Interviewer: The target is a C_GCAxxG_C_C family protein from unclassified Chloroflexota, possibly one domain of it: MSEQASQRSLQLFRSGFFCAESVLLAIAESQGIQSNLIPRIATGFCSGISRNGGMCGAVSGGIMGIGLVAGRNSPSESLEPTFTLAQKLINAFEEQYGSVNCRQLIGCDLATESGQRYFMENNLMKHCLQYAEGATRLAISLIDGRSSG

The starting design is a 63-residue minibinder: GKSLKDMSPEELLEYLRKRGMIPQEAYIELFKENGIDEPTAEDFEELFDKYEEGIEIYKKKKQ

Computed backbone of the complex, before any changes:
């Protein structure tokens, strides 16, 4: 379940999708969810929110994936199902990888040409693949665990 | 003639260095320059593999 989805996120990443897109789409597929809005709603979250040094796209993708099953469509519904799972994802990811911030994780500024060159020359994309795999695994485990108890 | 498959890992890495772009963004332009308007998943995977090979060659020379 979580291992299959995490491998799928790697396949999607290597097929040309970026981090948030790959994670969201892999989670959606694992849950049997199809929509013409997936993965396109995730595009802006890729590369630390459009190269802005923000949240890691793998984490953003995981949160959106959680939203597919725990999110709400009405302000009368509780925020807690989604907030609880998202907080657990963020905390677990930070504990495992040291940060949830793109710039901190990769050590360069993707908003600059020198930062993008540094990213390429040091193969930092390999780390992003690991983050996508990890975030997907964490999100699926959290989704599956919410009904256990 | 010349094709994208004939590009060596070192040539790909030099192309990427000159572009100053992360690989995924540069690949789309490289495909267009080589007449590939609708690259397949396999096209992307081949470039990722070639890039990884280029990085490994570069690391060995640096040691």
């Amino acid at each position: 379940m979580s291992e299959q989805a995490s491998q799928r996120s790697l396949q999607l990443f290597r097929s040309g999708f970026f981090c948030a897109e790959s994670v969201l789409l892999a989670i959606a597929e694992s849950q049997g969810i199809q929509s013409n809005l997936i993965p396109r709603i995730a595009t802006g979250f890729c590369s630390g929110i459009s190269r802005n040094g923000g949240m890691c796209g793998a984490v953003s993708g995981g949160i959106m994936g959680i939203g597919l099953v725990a999110g709400r469509n009405s302000p009368s519904e509780s925020l807690e199902p989604t907030f609880t799972l998202a907080q657990k994802l963020i905390n677990a990811f930070e504990e495992q990888y040291g940060s949830v911030n793109c710039r901190q994780l990769i050590g360069c500024d993707l908003a600059t040409e020198s930062g993008q060159r540094y990213f390429m020359e040091n193969n930092l994309m390999k780390h992003c693949l690991q983050y996508a795999e990890g975030a997907t695994r964490l999100a699926i485990s959290l989704i599956d665990g919410r009904s256990s108890g | 003639g010349k094709s994208l498959k004939d590009m060596s890992p070192e040539e790909l890495l030099e192309y990427l260095r000159k572009r100053g772009m992360i690989p995924q963004e540069a690949y789309i332009e490289l495909f267009k320059e080589n007449g590939i308007d609708e690259p397949t998943a396999e096209d992307f995977e081949e470039l990722f593999d070639k890039y990884e090979e280029g990085i490994e060659i570069y690391k060995k020379k640096k040691q």

Where do they meet?

Designer: The site includes target R14 through F18 and the stretch from Q116 to M125. The binder reaches it with its first three helices and the loop between helices 1 and 2. All structures and outcomes here are computed, and none is measured in an assay.

Interviewer: We'll compare each mutant with the reference, the best design so far. What about R19N, F44I and I55V together?

Designer: R19, in helix 1, grazes target E113. In helix 3, F44 rests on target S15 and G16, and I55 on target E121 and N123. Predicted binding is weaker. The mutant has no reliable placement, so its contacts are unknown. Smaller side chains may cover the site less well.

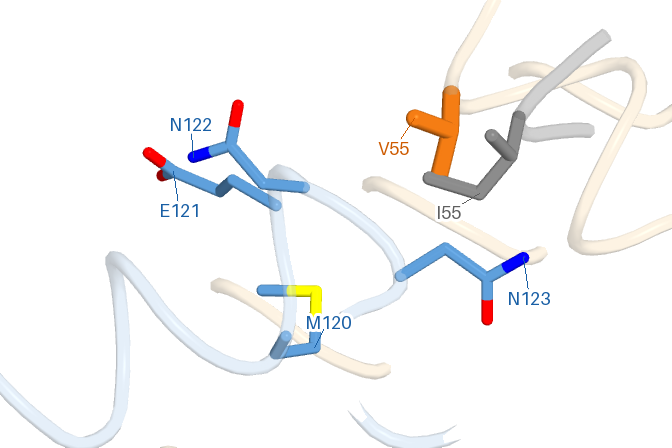
I55V near target M120, E121, N122 and N123, with the old side chain gray, the new one orange and target residues blue. In every panel, a dashed line is a polar contact in that particular model; the text counts only contacts that most of the models share.

Interviewer: And I55M?

Designer: This replaces the same isoleucine beside target E121 and N123. Predicted binding is stronger, making this the reference. M55 keeps only the N123 contact. Binder Q24 gains a hydrogen bond to the target F17 backbone and binder F48 reaches target F13, while binder Y51 leaves target M125. Flexible, unbranched methionine may let the helix settle better.

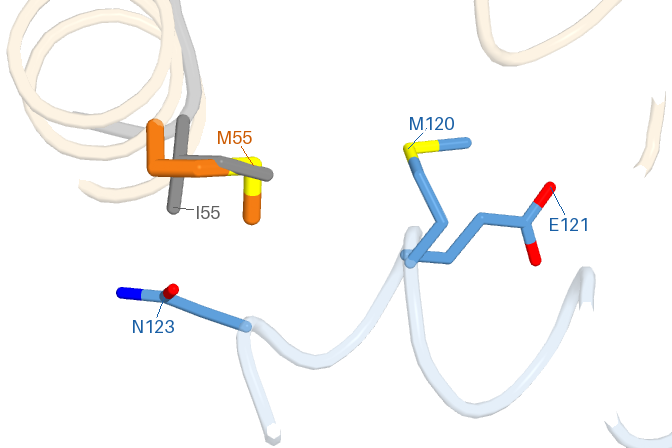
I55M beside target M120, E121 and N123.

Interviewer: What does D37E do?

Designer: D37 sits in a binder loop, without lasting target contact. Predicted binding is essentially unchanged, so the reference stays. Glutamate also stays clear of the target and keeps the negative charge, which may explain it. Binder F48 trades target F13 for L129.

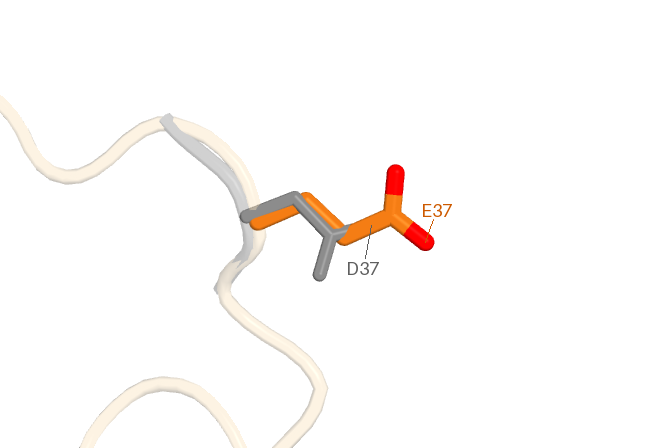
D37E, with no target residue close enough to draw.

Interviewer: How about M21W, Q24L and E25D?

Designer: Loop residue M21 brushes target Q116 and M120. In helix 2, Q24 meets target F13, F18 and M125 and hydrogen-bonds to the F17 backbone, while E25 touches target F18 and forms a salt bridge with R51. Predicted binding is much weaker, with no dependable pose. Tryptophan adds bulk, leucine lacks a polar tip and aspartate has less reach; any could contribute.

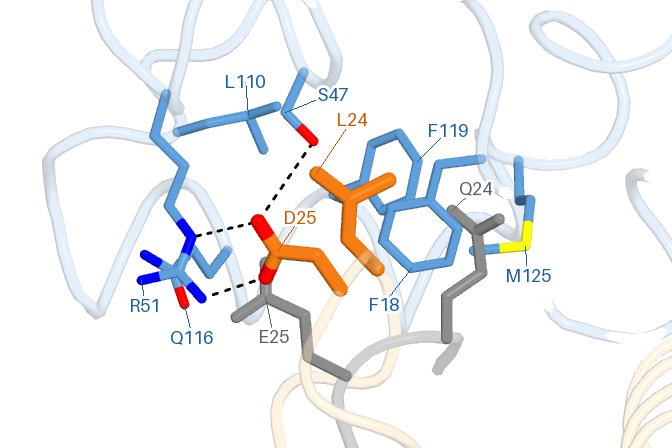
Q24L and E25D amid target F18, R51, Q116, F119 and M125.

Interviewer: Take I22M, Q24K and A41E.

Designer: Loop residue I22 lies against target F18, Q116 and F119, with a backbone hydrogen bond to Q116. Q24 sits by target F13 and F18, and A41, in helix 3, touches target S15. Predicted binding comes out far weaker, and the placement is uncertain. Two new charges at the interface may be hard to accommodate.

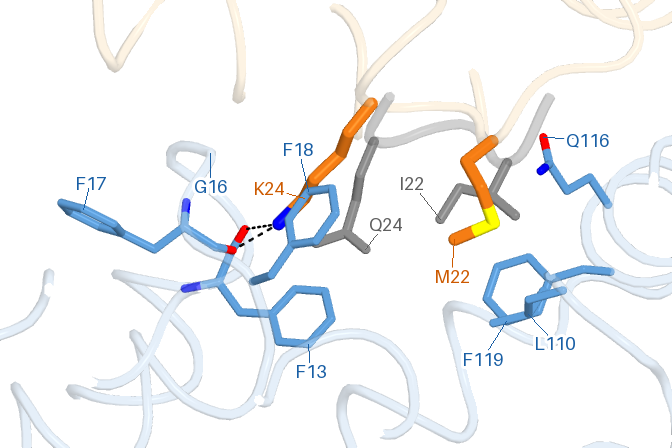
Q24K and I22M near target F13, F18, Q116 and F119.

Interviewer: What happens with F44M, E45D and D49Y?

Designer: All are in helix 3. F44 covers target S15 and G16, E45 leans on target R14, and D49 forms a salt bridge with that arginine. The mutant has much weaker predicted binding and no convincing pose. Losing the charge pair is one plausible cause, and losing the ring at 44 is another.

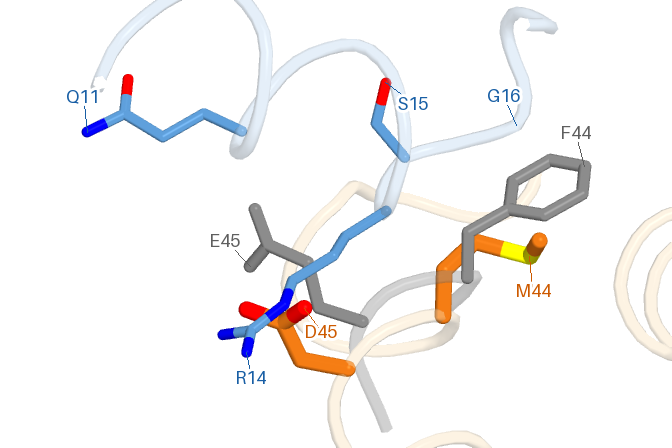
F44M and E45D beside target Q11, R14, S15 and G16.

Interviewer: And F48E alone?

Designer: F48, in helix 3, nestles against target F13, R14 and M125. Predicted binding becomes far weaker. Glutamate only skims R14, despite their opposite charges. Binder E52 loses its hydrogen bond to target N123, although binder R17 and M55 gain contacts with target E121. The patch probably suits a flat ring, which can cover both its hydrophobic residues and the arginine.

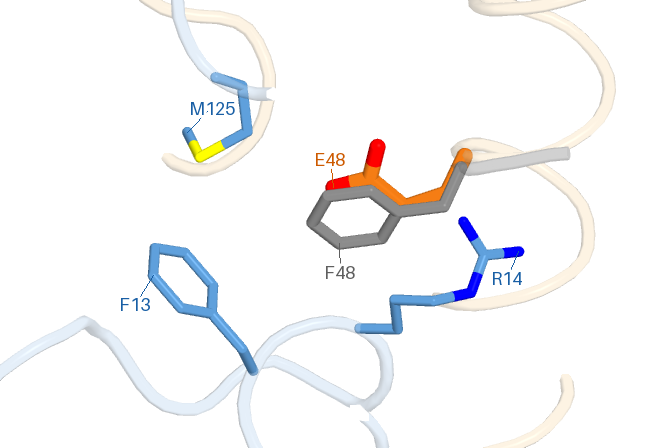
F48E facing target F13, R14 and M125.

Interviewer: How do Y27F, F48H and G54A fare?

Designer: F48 occupies that same patch, while Y27 in helix 2 and G54 in helix 3 have no persistent target contacts. Predicted binding is stronger, and all three enter the reference. Histidine's ring keeps target F13, R14 and M125, and the other two remain off the interface. Binder Y51 regains target M125, and binder Q24 loses its hydrogen bond to target F17. Alanine may steady the helix, but no substitution can be credited individually.

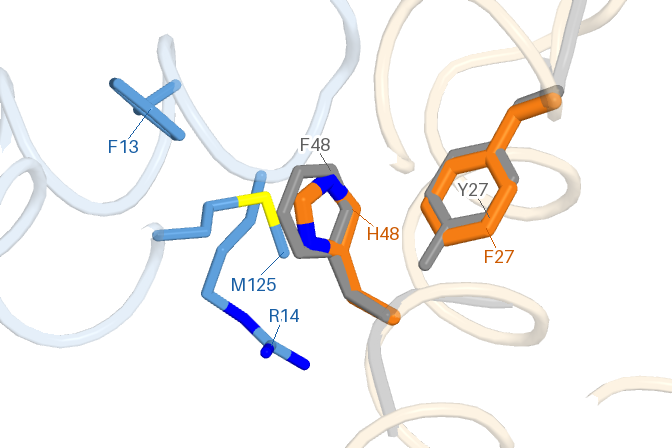
F48H and Y27F, shown with target F13, R14 and M125.

Interviewer: What about Q24E?

Designer: Q24 is tucked against target F13, F18 and M125. The result is much weaker predicted binding. Glutamate touches the same residues, but binder H48 loses target F13, and binder E45 loses a backbone hydrogen bond with target R14. Since the two side chains are nearly the same shape, the likely cost is a charge among hydrophobic neighbours.

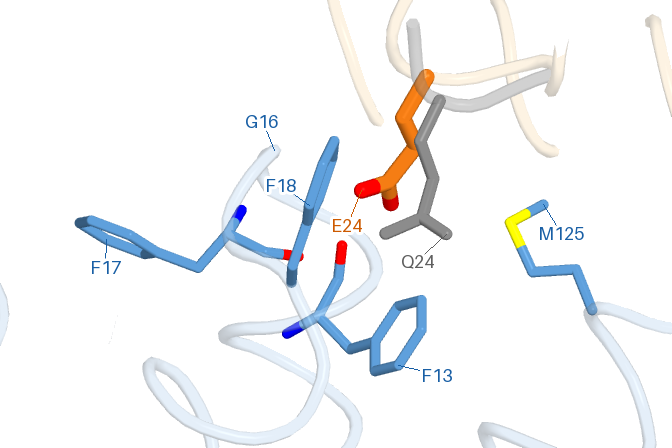
Q24E among target F13, G16, F17, F18 and M125.

Interviewer: Consider I22S, H48S and D49Q.

Designer: I22 contacts target Q116 and F119, H48 covers target F13, R14 and M125, and D49 pairs with R14. Predicted binding is far weaker, without a trustworthy pose. The serines offer little surface and glutamine cannot form a salt bridge, so several losses may add up.

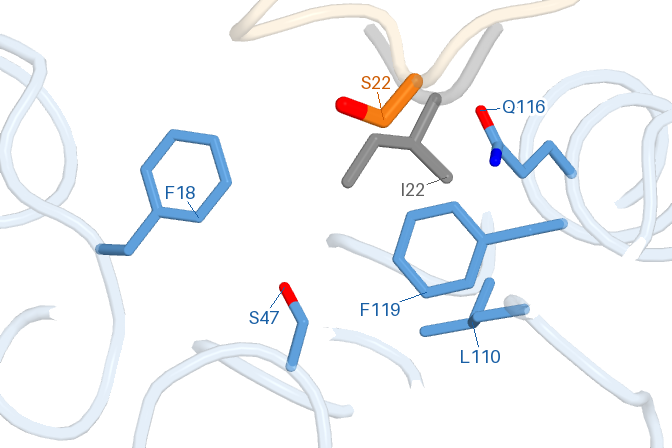
I22S near target F18, L110, Q116 and F119.

Interviewer: What does G20Y do?

Designer: G20, in the loop after helix 1, lightly touches target E113, Q116 and R117. This substitution leaves predicted binding much weaker, with no well-defined placement. Tyrosine may crowd the target helix, or the loop may need a backbone shape that glycine adopts more easily.

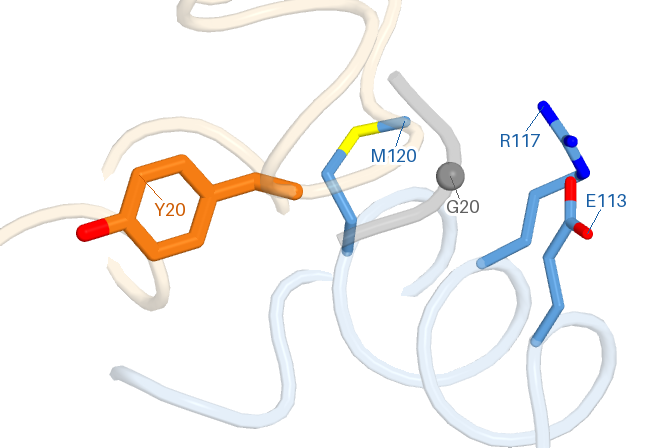
G20Y laid onto the reference pose, near target E113, R117 and M120.

Interviewer: How about D37E, E52S and Y58N?

Designer: Neither loop residue D37 nor E52 in helix 3 holds a steady target contact in this reference. Y58, further along that helix, grazes target E121. Predicted binding is stronger, so this becomes the reference. None of the new residues engages the target consistently. Binder R17 adds close contact with target E121, while binder Y51 loses its hydrogen bond to target N123. These contacts don't clearly explain the gain, and D37E alone makes little difference in the earlier mutant.

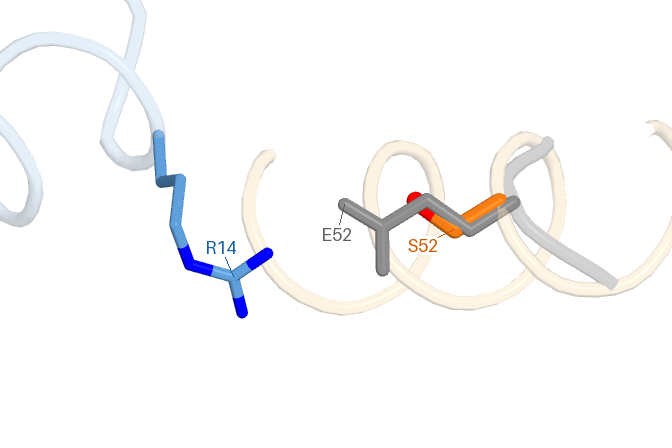
E52S, shown with target R14.

Interviewer: And R17A, G20Y and Q24K?

Designer: R17, in helix 1, forms a salt bridge with target E121 and a backbone hydrogen bond to target R117. G20 skirts the same target helix, and Q24 meets target F13, F18 and M125. Predicted binding turns far weaker, and the pose is unresolved. G20Y could suffice, given its effect alone, so the cost of the others is unknown.

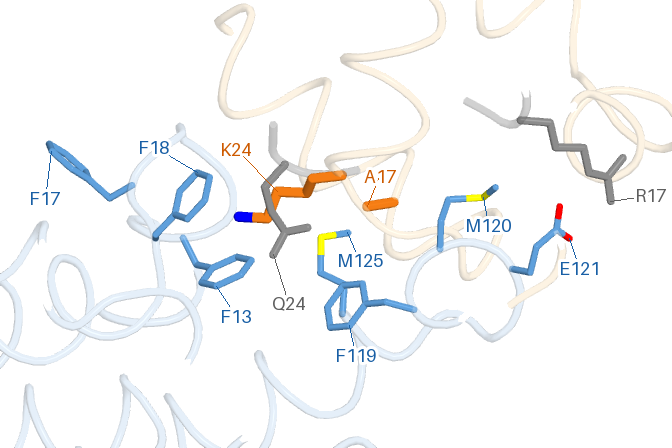
R17A and Q24K laid onto the reference pose, near target F13, F18, E121 and M125.

Interviewer: What comes of R17Y, F44L and H48R?

Designer: R17 pairs with target E121, F44 lies over target S15 and G16, and H48 sits against target F13, R14 and M125. Much weaker binding is predicted, with no credible placement. Possible reasons include the lost salt bridge, the two lost rings in helix 3, and repulsion between the new arginine and target R14.

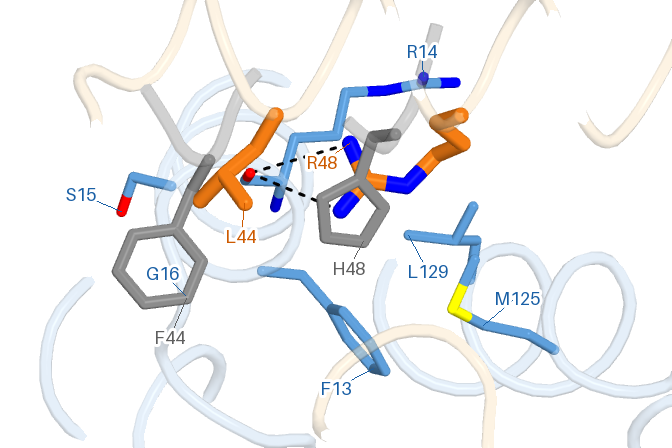
H48R and F44L beside target F13, R14, S15, G16 and M125.

Interviewer: Take A41E, H48E and M55I.

Designer: Along helix 3, A41 touches target S15, H48 the patch around target F13, and M55 target N123. Predicted binding is far weaker, and the contacts cannot be read reliably. Glutamate at 48 is again a suspect, and M55I reverses an earlier gain.

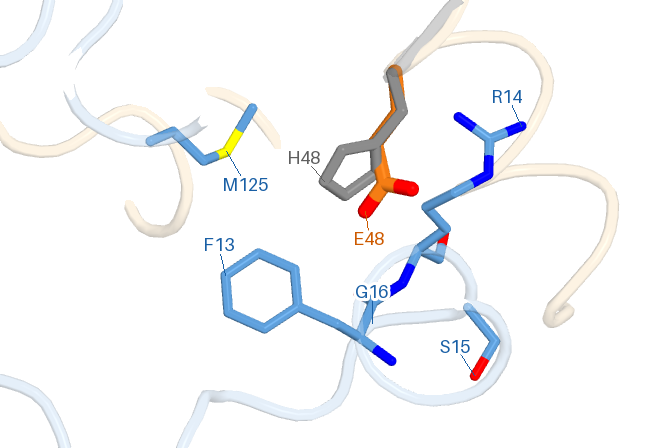
H48E laid onto the reference pose, facing target F13, R14 and M125.

Interviewer: What about F44D, E45T and Y51I?

Designer: F44 covers target S15 and G16, and E45 contacts target R14, including a hydrogen bond between backbones. Y51, also in helix 3, meets target M120, N123 and M125 and hydrogen-bonds to the M120 backbone. Here predicted binding is much weaker, with the pose in doubt. Two aromatic surfaces and the tyrosine hydroxyl disappear together, which may leave the helix poorly anchored.

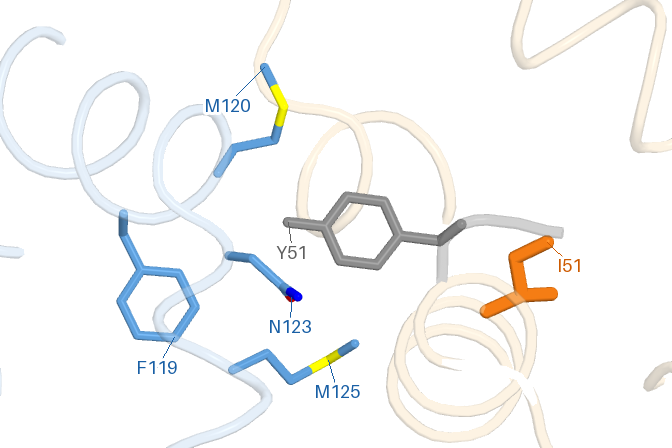
Y51I laid onto the reference pose, near target F119, M120, N123 and M125.

Interviewer: And I22F, F44M and H48E?

Designer: I22 fits against target Q116 and F119, F44 against target S15 and G16, and H48 against target F13, R14 and M125. Predicted binding ends up far weaker, with no secure placement. Glutamate at 48 may be enough to explain it, leaving the other substitutions hard to judge.

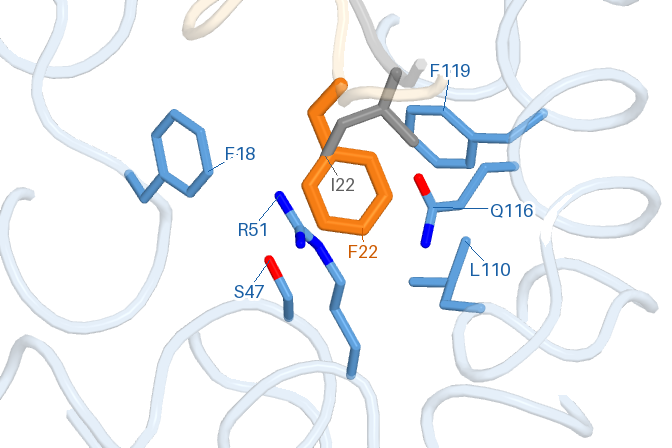
I22F amid target F18, S47, R51, L110, Q116 and F119.

Interviewer: Which design is best overall?

Designer: The one carrying Y27F, D37E, F48H, E52S, G54A, I55M and Y58N: GKSLKDMSPEELLEYLRKRGMIPQEAFIELFKENGIEEPTAEDFEELHDKYSEAMEINKKKKQ

Its predicted binding is far stronger than the starting design's, and its interface is modelled with confidence.

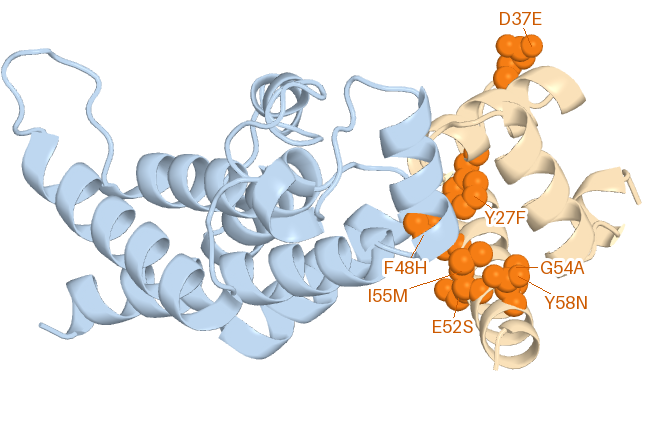
The final complex, with the target pale blue, the binder pale orange and side chains that differ from the start as orange spheres.

Interviewer: What does this target want from a binder?

Designer: The predictions favor a largely hydrophobic centre with charge pairs around it. Single substitutions give the clearest guidance: glycine over tyrosine at binder position 20, neutral glutamine over glutamate at 24, and methionine over isoleucine at 55. Position 48 suits a ring, phenylalanine or histidine, against target F13, R14 and M125.

The best design also keeps nonpolar L16, I22 and P23 around target F119 and M120, small A41 and aromatic F44 by target S15, E45 against target R14, and Y51 bonded to the target M120 backbone. Binder R17, E25 and D49 pair with target E121, R51 and R14, respectively. These are worth retaining, though none is changed alone. Above all, the predictions favor avoiding bulk at binder position 20 and negative charge at 24 and 48.